# A helical minibinder against a Pseudomonas RelE/ParE family toxin

The surface this binder covers is formed mainly by two helices of the target, together with neighbouring loops and the N-terminal tail. It mixes aromatic and aliphatic side chains with polar and charged ones. The target is a RelE/ParE family toxin from a Pseudomonas type II toxin-antitoxin system, and the binder is a three-helix protein of 63 residues. Every structure and binding outcome described here comes from computer prediction, not from experiment.

Target sequence: MIEEEKDIVHKPLRNFWASGGKTTVGLNADFLKVLRRLLVHLHTAQSLADIKGGYGKLKDCKSLEGHQNRYELEVNGNWRLTFDCHNPQTGVVTIIDLEDVHQPGGAKKRR

Starting binder sequence: MLSFTERLRLFTRAFLRAARRNRDDPDELFDSIIEEVSARYGLRPSDPMVRETGEAIIERLRQ

Predicted structure:
């Protein structure tokens, strides 16, 4: 569940969500249908299990390295929708971000 | 007035309750439920975000 717009830390994605998908500036046009579907998936989930089960792929809900409460869903190619889920019983998600997994930084962790 | 996302949260909760009460064939009742519940919160039933929210709920109820 996405409780507040501010829980999306990626500004173009927050504007996309807040506008009901009408404001797309700063987003790749090829990602828009997948992003809408993934955000709706997070929004309608009632638990972490719902998030993991609703997409049908186990690898789509992996914990990020070094973060037990942070997960990712595949967008397209090298792009991931990442989020924290601290209460698996509620499935409330925070710190929702759109990340390119190919961004260099050596062992730099995603945030 | 409530923001789009606040209205969508209310819609989501109400749609889930309505769909659960009509589990016999939620696909047949989808258009009537989405029309009724979206209007309650000032949302258009044709809005892609609203429709996909209803579809996601129905998809989970089938599982």
């Amino acid at each position: 569940m996405i409780e507040e717009e501010k829980d999306i830390v990626h500004k173009p994605l927050r504007n996309f969500w807040a506008s009901g998908g009408k404001t797309t500036v700063g987003l790749n046009a090829d990602f828009l249908k997948v992003l809408r579907r993934l955000l709706v998936h997070l929004h309608t989930a009632q638990s972490l299990a719902d998030i993991k089960g609703g997409y049908g792929k186990l690898k789509d809900c992996k914990s990020l390295e070094g973060h037990q409460n942070r997960y990712e869903l595949e967008v397209n190619g090298n792009w991931r929708l990442t989020f924290d889920c601290h209460n698996p019983q509620t499935g409330v998600v925070t710190i929702i971000d759109l990340e390119d997994v190919h961004q260099p930084g050596g062992a730099k962790k995603r945030r | 007035m409530l923001s789009f996302t606040e209205r969508l949260r209310l819609f989501t909760r109400a749609f889930l309750r309505a769909a659960r009460r009509n589990r016999d064939d939620p696909d047949e009742l989808f258009d009537s439920i989405i029309e009724e519940v979206s209007a309650r919160y000032g949302l258009r039933p044709s809005d892609p975000m609203v429709r996909e929210t209803g579809e996601a709920i129905i998809e989970r109820l089938r599982q």

At the start, the binder's helix 1 lays F4 against the target's A18 and G20, L8 against W17 and H43, and T12 against T44. From binder helix 3, P48 and E52 meet the target's R36, M49 lies among W17, G20, R36 and V40, and R60 hydrogen bonds to H41 and T44.

Each step makes one or two replacements in the template, meaning the best design so far, and is judged against it.

## The binder's loop and the margins of the site

Step 1 makes the replacement D47N, and predicted binding is stronger. In the loop leading into helix 3, the binder's aspartate forms a salt bridge with the target's K22. Asparagine gives that up and hydrogen bonds to the backbone of the target's G20, while binder T53 comes into contact with target T44. Asparagine is about the size of aspartate, but its amide can donate a hydrogen bond. A bond to the backbone may locate the loop more precisely than a charge pair with a flexible lysine. D47N is carried forward in the new template.

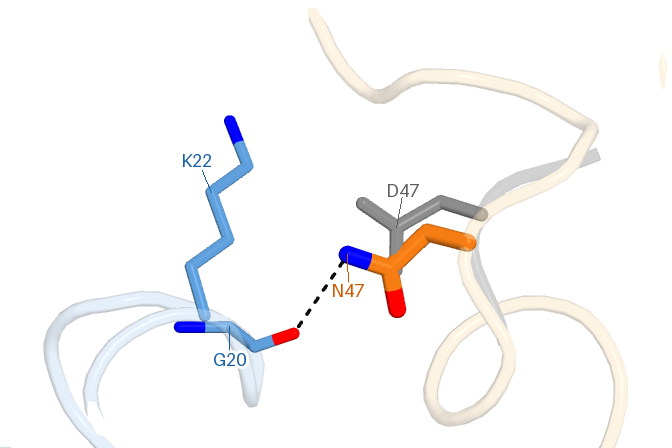
D47N beside the target's G20 and K22, with the old side chain in gray, the new one in orange and target residues in blue. Throughout, dashed lines are the polar contacts of just the one model drawn; the text counts only contacts that most of the models share.

Step 2 tries L16R in helix 1, and the design ranks far lower. The binder's leucine only grazes the target's Q46, yet with arginine there the binder cannot be placed reliably on the target. So marginal a contact does not explain so large a loss. The template keeps its leucine.

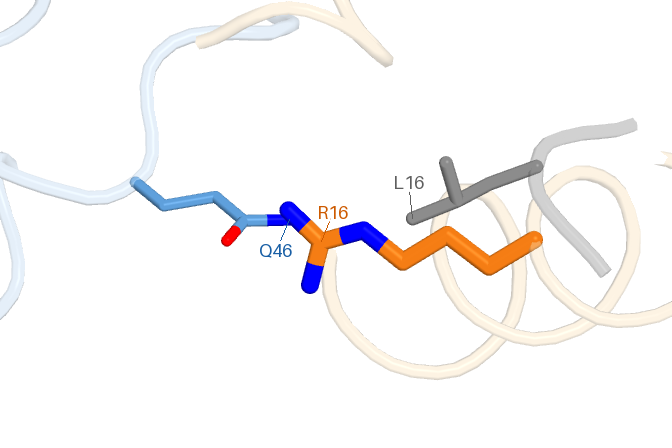
L16R near the target's Q46, with the variant laid onto the earlier design's pose.

With D31E in step 3, predicted binding is essentially unchanged. This position is in binder helix 2, and neither aspartate nor glutamate makes lasting contact with the target. Lengthening a side chain away from the interface while keeping its charge would be expected to matter little. The replacement is not kept.

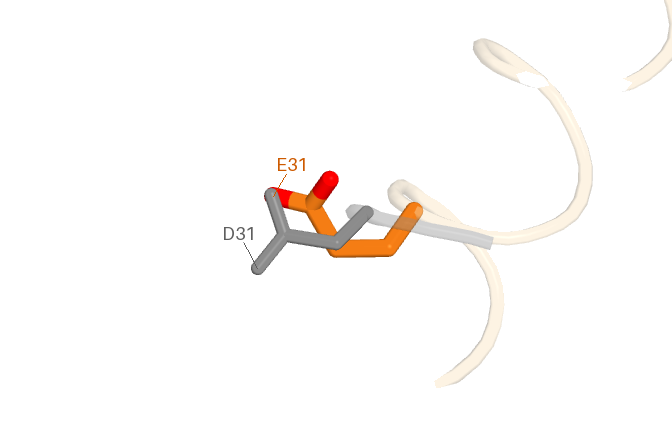
D31E, with no target residue near enough to be drawn.

## The ends of helix 3 and the patch around the target's W17

Step 4, R60Q, brings a large predicted loss. In the template, the binder's R60 reaches from the end of helix 3 to lie against the target's T44, hydrogen bonding to both its side chain and its backbone. Glutamine holds no lasting contact. Although it can form hydrogen bonds, it is shorter and uncharged, and it probably cannot span the gap as arginine does. R60 stays.

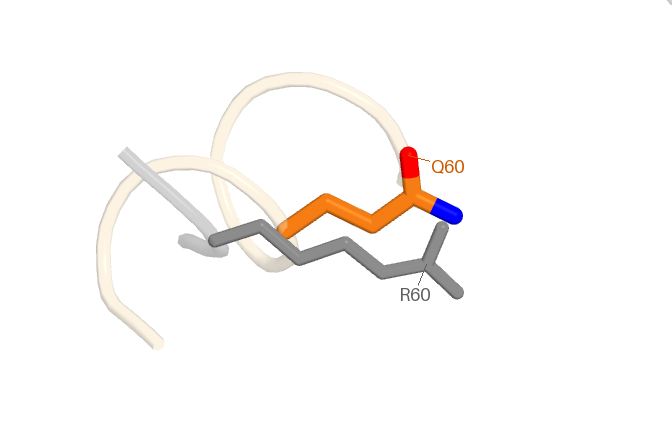
R60Q, with the old binder laid onto the new pose and no target residue close enough to show.

Step 5 pairs F4Y with R60N, and predicted binding is much weaker. The binder's F4 touches the target's W17, A18 and G20 in the template. Tyrosine keeps A18 and G20, loses W17 and adds a backbone hydrogen bond to the target's E5. Asparagine at binder position 60 merely brushes the target's T44, and binder T53 loses its contact with that threonine. Step 4 makes the missing arginine a plausible cause, but the tyrosine's share cannot be separated out. Both replacements are dropped.

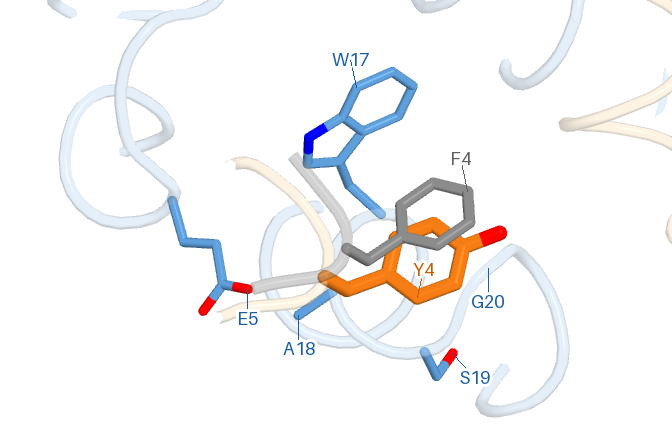
F4Y among the target's E5, W17, A18, S19 and G20.

In step 6, L16R together with M49I ranks far below the template. No dependable arrangement of the complex emerges. The binder's L16 has only its glancing contact with the target's Q46 to lose, but M49 nestles among the target's F16, W17, G20, G21, R36 and V40. A flexible, unbranched methionine can follow such an uneven surface, whereas isoleucine is shorter and branches near the backbone. Still, L16R alone already gives a large predicted loss, so this step cannot tell us whether isoleucine fits. Neither is kept.

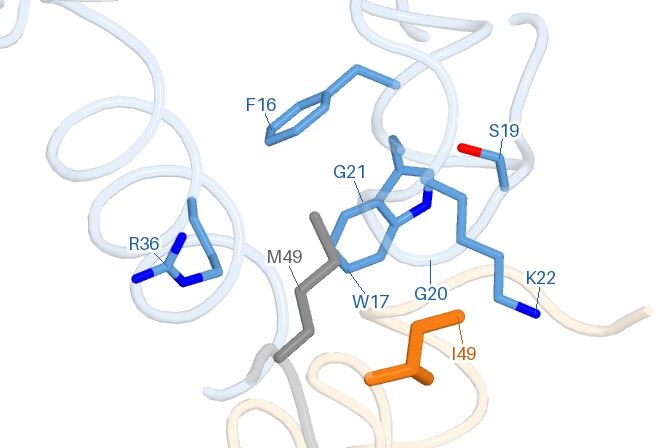
M49I near the target's F16, W17, G20, G21 and R36, with the variant superimposed on the earlier design's pose.

Step 7 combines L8R and R60Y, for a large predicted loss. The binder's position on the target becomes uncertain. One replacement puts a charge where leucine rests against the rings of the target's W17 and H43. The other puts a rigid aromatic ring where arginine hydrogen bonds to the target's T44. Either could be responsible, and the template stays as it is.

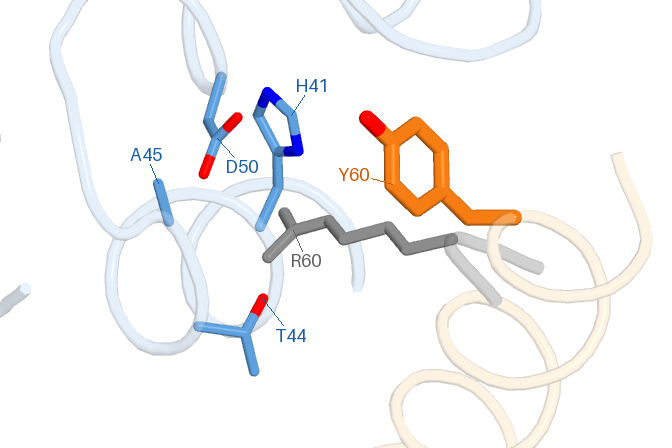
R60Y near the target's H41, T44, A45 and D50, with the variant laid onto the earlier design's pose.

P48K, in step 8, makes predicted binding much weaker. The binder's proline sits at the start of helix 3, against the target's R36. Lysine finds no steady partner, and the binder docks differently. Proline suits the first turn of a helix and restrains the backbone, while lysine is flexible and would bring a positive charge near R36. Lost rigidity, repulsion or both may be at work. P48 is retained.

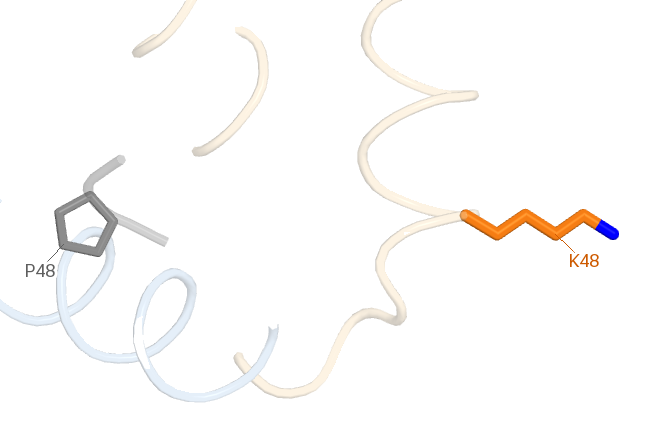
P48K, with the old binder laid onto the new pose and no target residue within drawing range.

Step 9 introduces L8G, and the design falls far down the ranking. Without the leucine that covers the target's W17 and H43, the prediction settles on no trustworthy docking. Glycine has no side chain to bury and also tends to destabilize helices, so the replacement may both empty the contact and loosen binder helix 1. It is discarded.

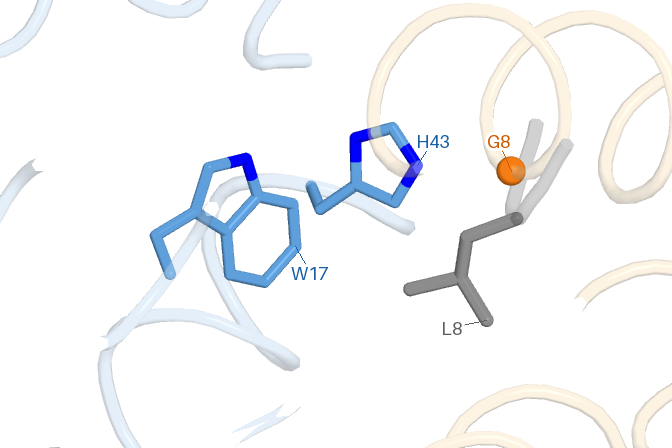
L8G beside the target's W17 and H43.

## Helix 1 beside the target's T44 and Q46

Step 10 makes L16R together with I33M, and the result is a predicted gain. Where leucine only skims the target's Q46, the binder's R16 now lies against it and hydrogen bonds to the backbone of the target's T44. Binder R60 gives up its hydrogen bonds to T44 and engages the target's D50 through a backbone hydrogen bond and a salt bridge. Binder T5 also gains contact with target E4. Position 33, in binder helix 2, has no lasting target contact as either isoleucine or methionine.

Compare this with step 2, where L16R alone ranks far lower against the same template. The methionine may adjust how the binder's helices fit together so that both arginines find partners, but the contacts do not show how, and I33M is never tested alone. The gain belongs to the pair, and both enter the template.

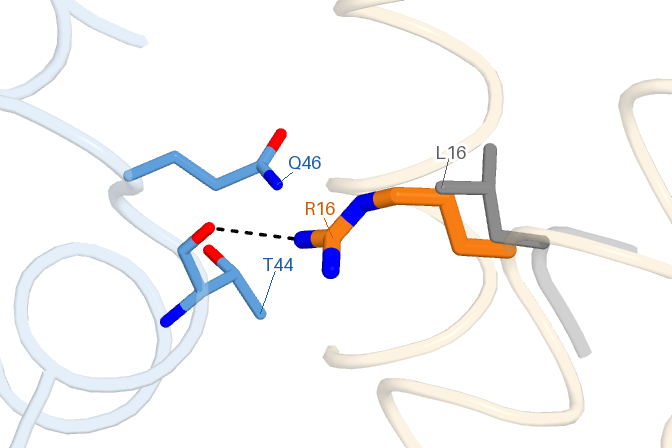
L16R beside the target's T44 and Q46.

## Helix 3 from the target's R36 to D50, and helix 1 alongside

Step 11 tries E52L with E59A, and the design ranks about level with the template. The binder's E52 touches the target's R36 and V40 and forms a salt bridge with R36. Leucine loses the bridge but keeps both neighbours and adds the target's R37. Alanine at binder position 59 gives up only a faint contact with the target's Y55. Elsewhere, binder F4 gains target W17, P48 loses R36, and R60 moves its backbone hydrogen bond from D50 to T44. These exchanges seem to balance, and neither replacement is adopted.

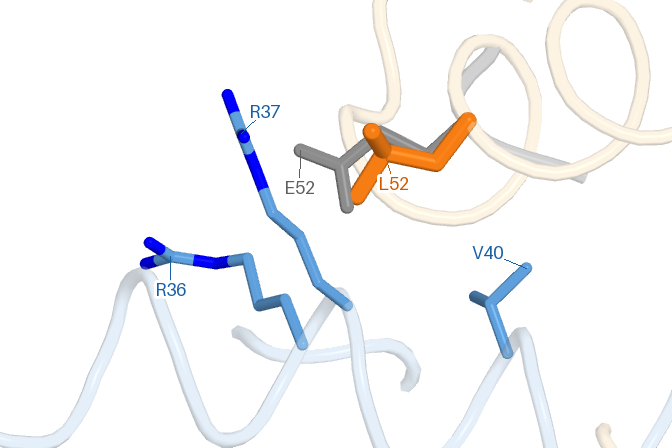
E52L against the target's R36, R37 and V40.

In step 12, P48K and G54A together give much weaker predicted binding. The lysine again fails to take over proline's contact with the target's R36, and binder position 54 has no steady target contact before or after. The binder shifts, so that its T5 loses the target's I2 and W17 and its R9 loses M1. The resemblance to step 8 points to the lysine, though the alanine's own effect is unknown. The template is unchanged.

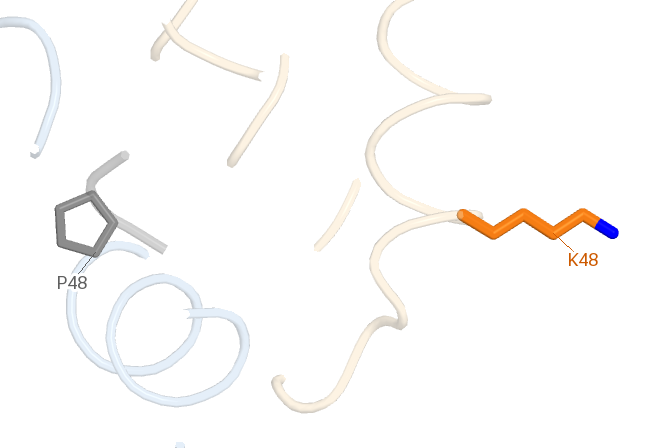
P48K, with the old binder superimposed on the new pose and no target residue near enough to appear.

Step 13 tests E52L alone, with no appreciable predicted gain or loss. Leucine again lies against the target's R36, R37 and V40, while binder F4 gains W17 and P48 loses R36. Arginine has a hydrocarbon stem beneath its charged tip, so nonpolar contact may compensate for the missing salt bridge. Since P48's contact can vanish here without a net cost, the losses with P48K probably involve more than that contact. E52 stays.

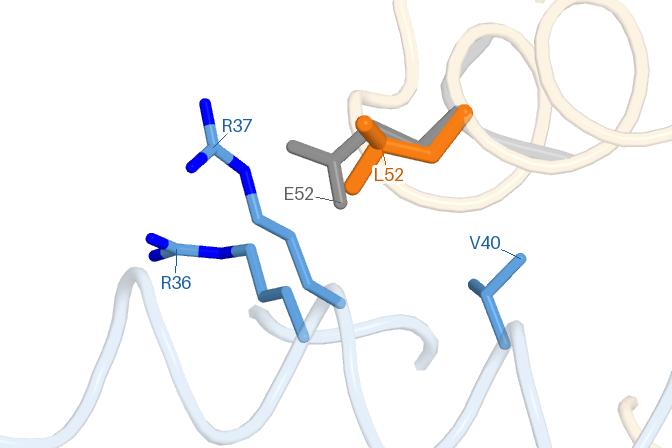
E52L beside the target's R36, R37 and V40.

Step 14 makes R60H, and the design ranks much lower. Histidine keeps none of the arginine's hold on the target's D50. The binder shifts, and even its helix 1 is affected, as F4 loses the target's A18 and T5 loses I2 and E4. Histidine is shorter and mostly uncharged at neutral pH. As in step 4, the arginine's reach and charge appear to matter, although its partner is now different. R60 is kept.

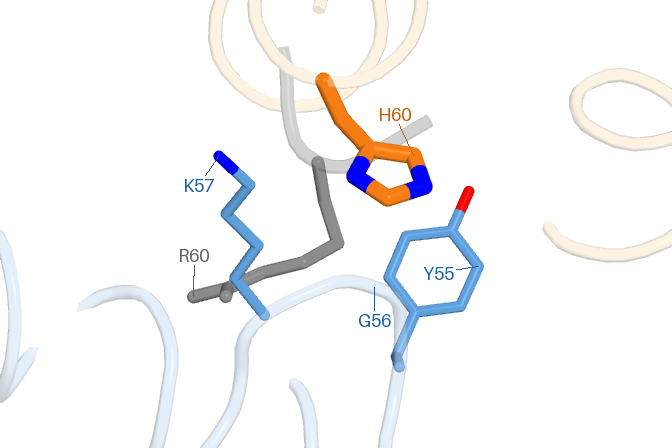
R60H near the target's Y55, G56 and K57, with the old binder laid onto the new pose.

A18L with E52L, in step 15, leaves predicted binding about the same. Binder position 18 stays clear of the target as either residue, and L52 again meets the target's R36, R37 and V40. In helix 1, binder F4 gains target W17, T5 gains a backbone hydrogen bond to H43, and R9 bonds to the backbone of I2. Against that, T5 loses the target's E4 and R60 loses its hydrogen bond to the D50 backbone. New contacts need not add up to a better design, and this pair is not kept.

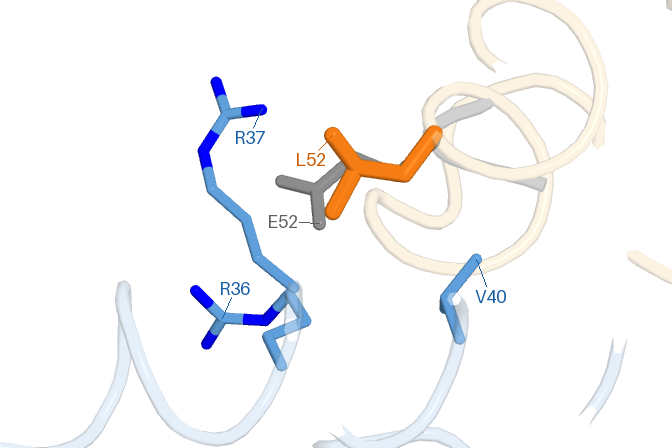
E52L next to the target's R36, R37 and V40.

Step 16 joins S32A to E52L, and the ranking hardly moves. Binder position 32, in helix 2, has no steady target contact as serine or alanine. The contact changes repeat those of step 13, with leucine touching the target's R36, R37 and V40, which suggests the alanine is close to neutral. The template carries on without either replacement.

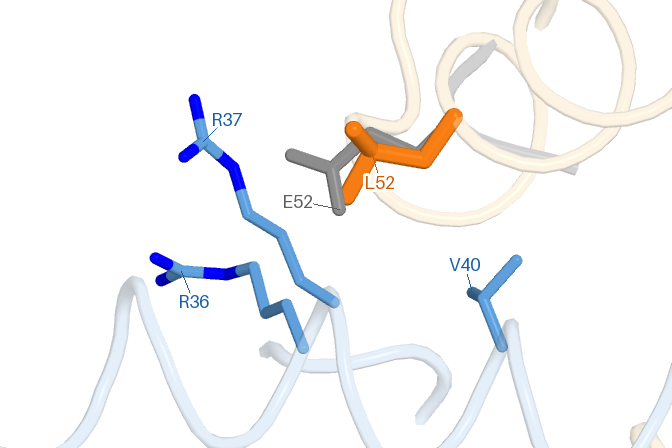
E52L alongside the target's R36, R37 and V40.

Step 17, L8Q, produces a large predicted loss. Once glutamine replaces the leucine against the target's W17 and H43, the complex has no reliable predicted geometry. Glutamine is similar in bulk and comfortable in a helix, so this complements step 9: the site seems to need a nonpolar side chain, and filling the space is not enough. L8 stays.

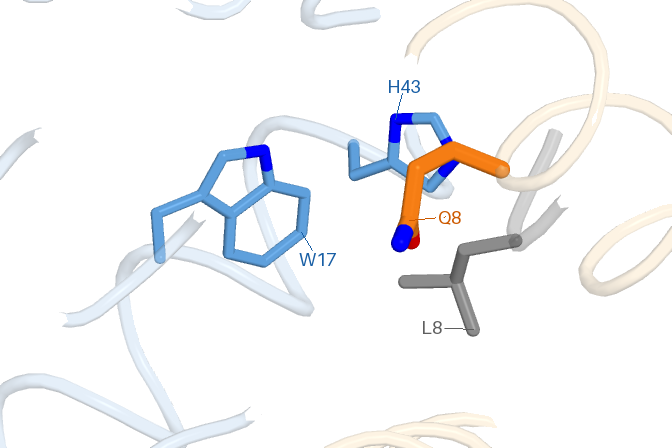
L8Q beside the target's W17 and H43.

## The interface as a whole

The best design is the template from step 10, carrying D47N, L16R and I33M. It ranks far higher than the starting binder, and its interface is predicted with confidence.

Final binder sequence: MLSFTERLRLFTRAFRRAARRNRDDPDELFDSMIEEVSARYGLRPSNPMVRETGEAIIERLRQ

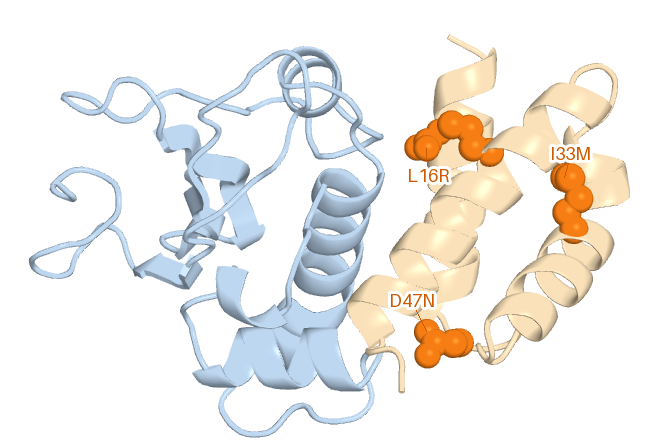
The whole final complex, with the target in pale blue, the binder in pale orange and side chains that differ from the start as orange spheres.

The predictions favor a nonpolar centre over the target's W17, H43 and V40, supplied by the binder's L8 and M49. Leucine at position 8 is well supported by the steps. The case for M49, and for F4 beside the target's A18 and G20, rests on their contacts, since neither is replaced alone.

Around that centre, they favor side chains that bond to the target's backbone: asparagine at binder position 47 for G20, and arginine at 60, which reaches T44 or D50. Arginine at binder position 16, reaching the target's T44 and Q46, is favored only in company with M33. Facing the target's R36, proline suits binder position 48, while position 52 accepts either glutamate or leucine. The changes tried at binder positions 18, 31, 32 and 59 make little predicted difference.

The predictions argue against glycine or a polar side chain at binder position 8, lysine at 48, shorter or uncharged substitutes for R60, and L16R without I33M.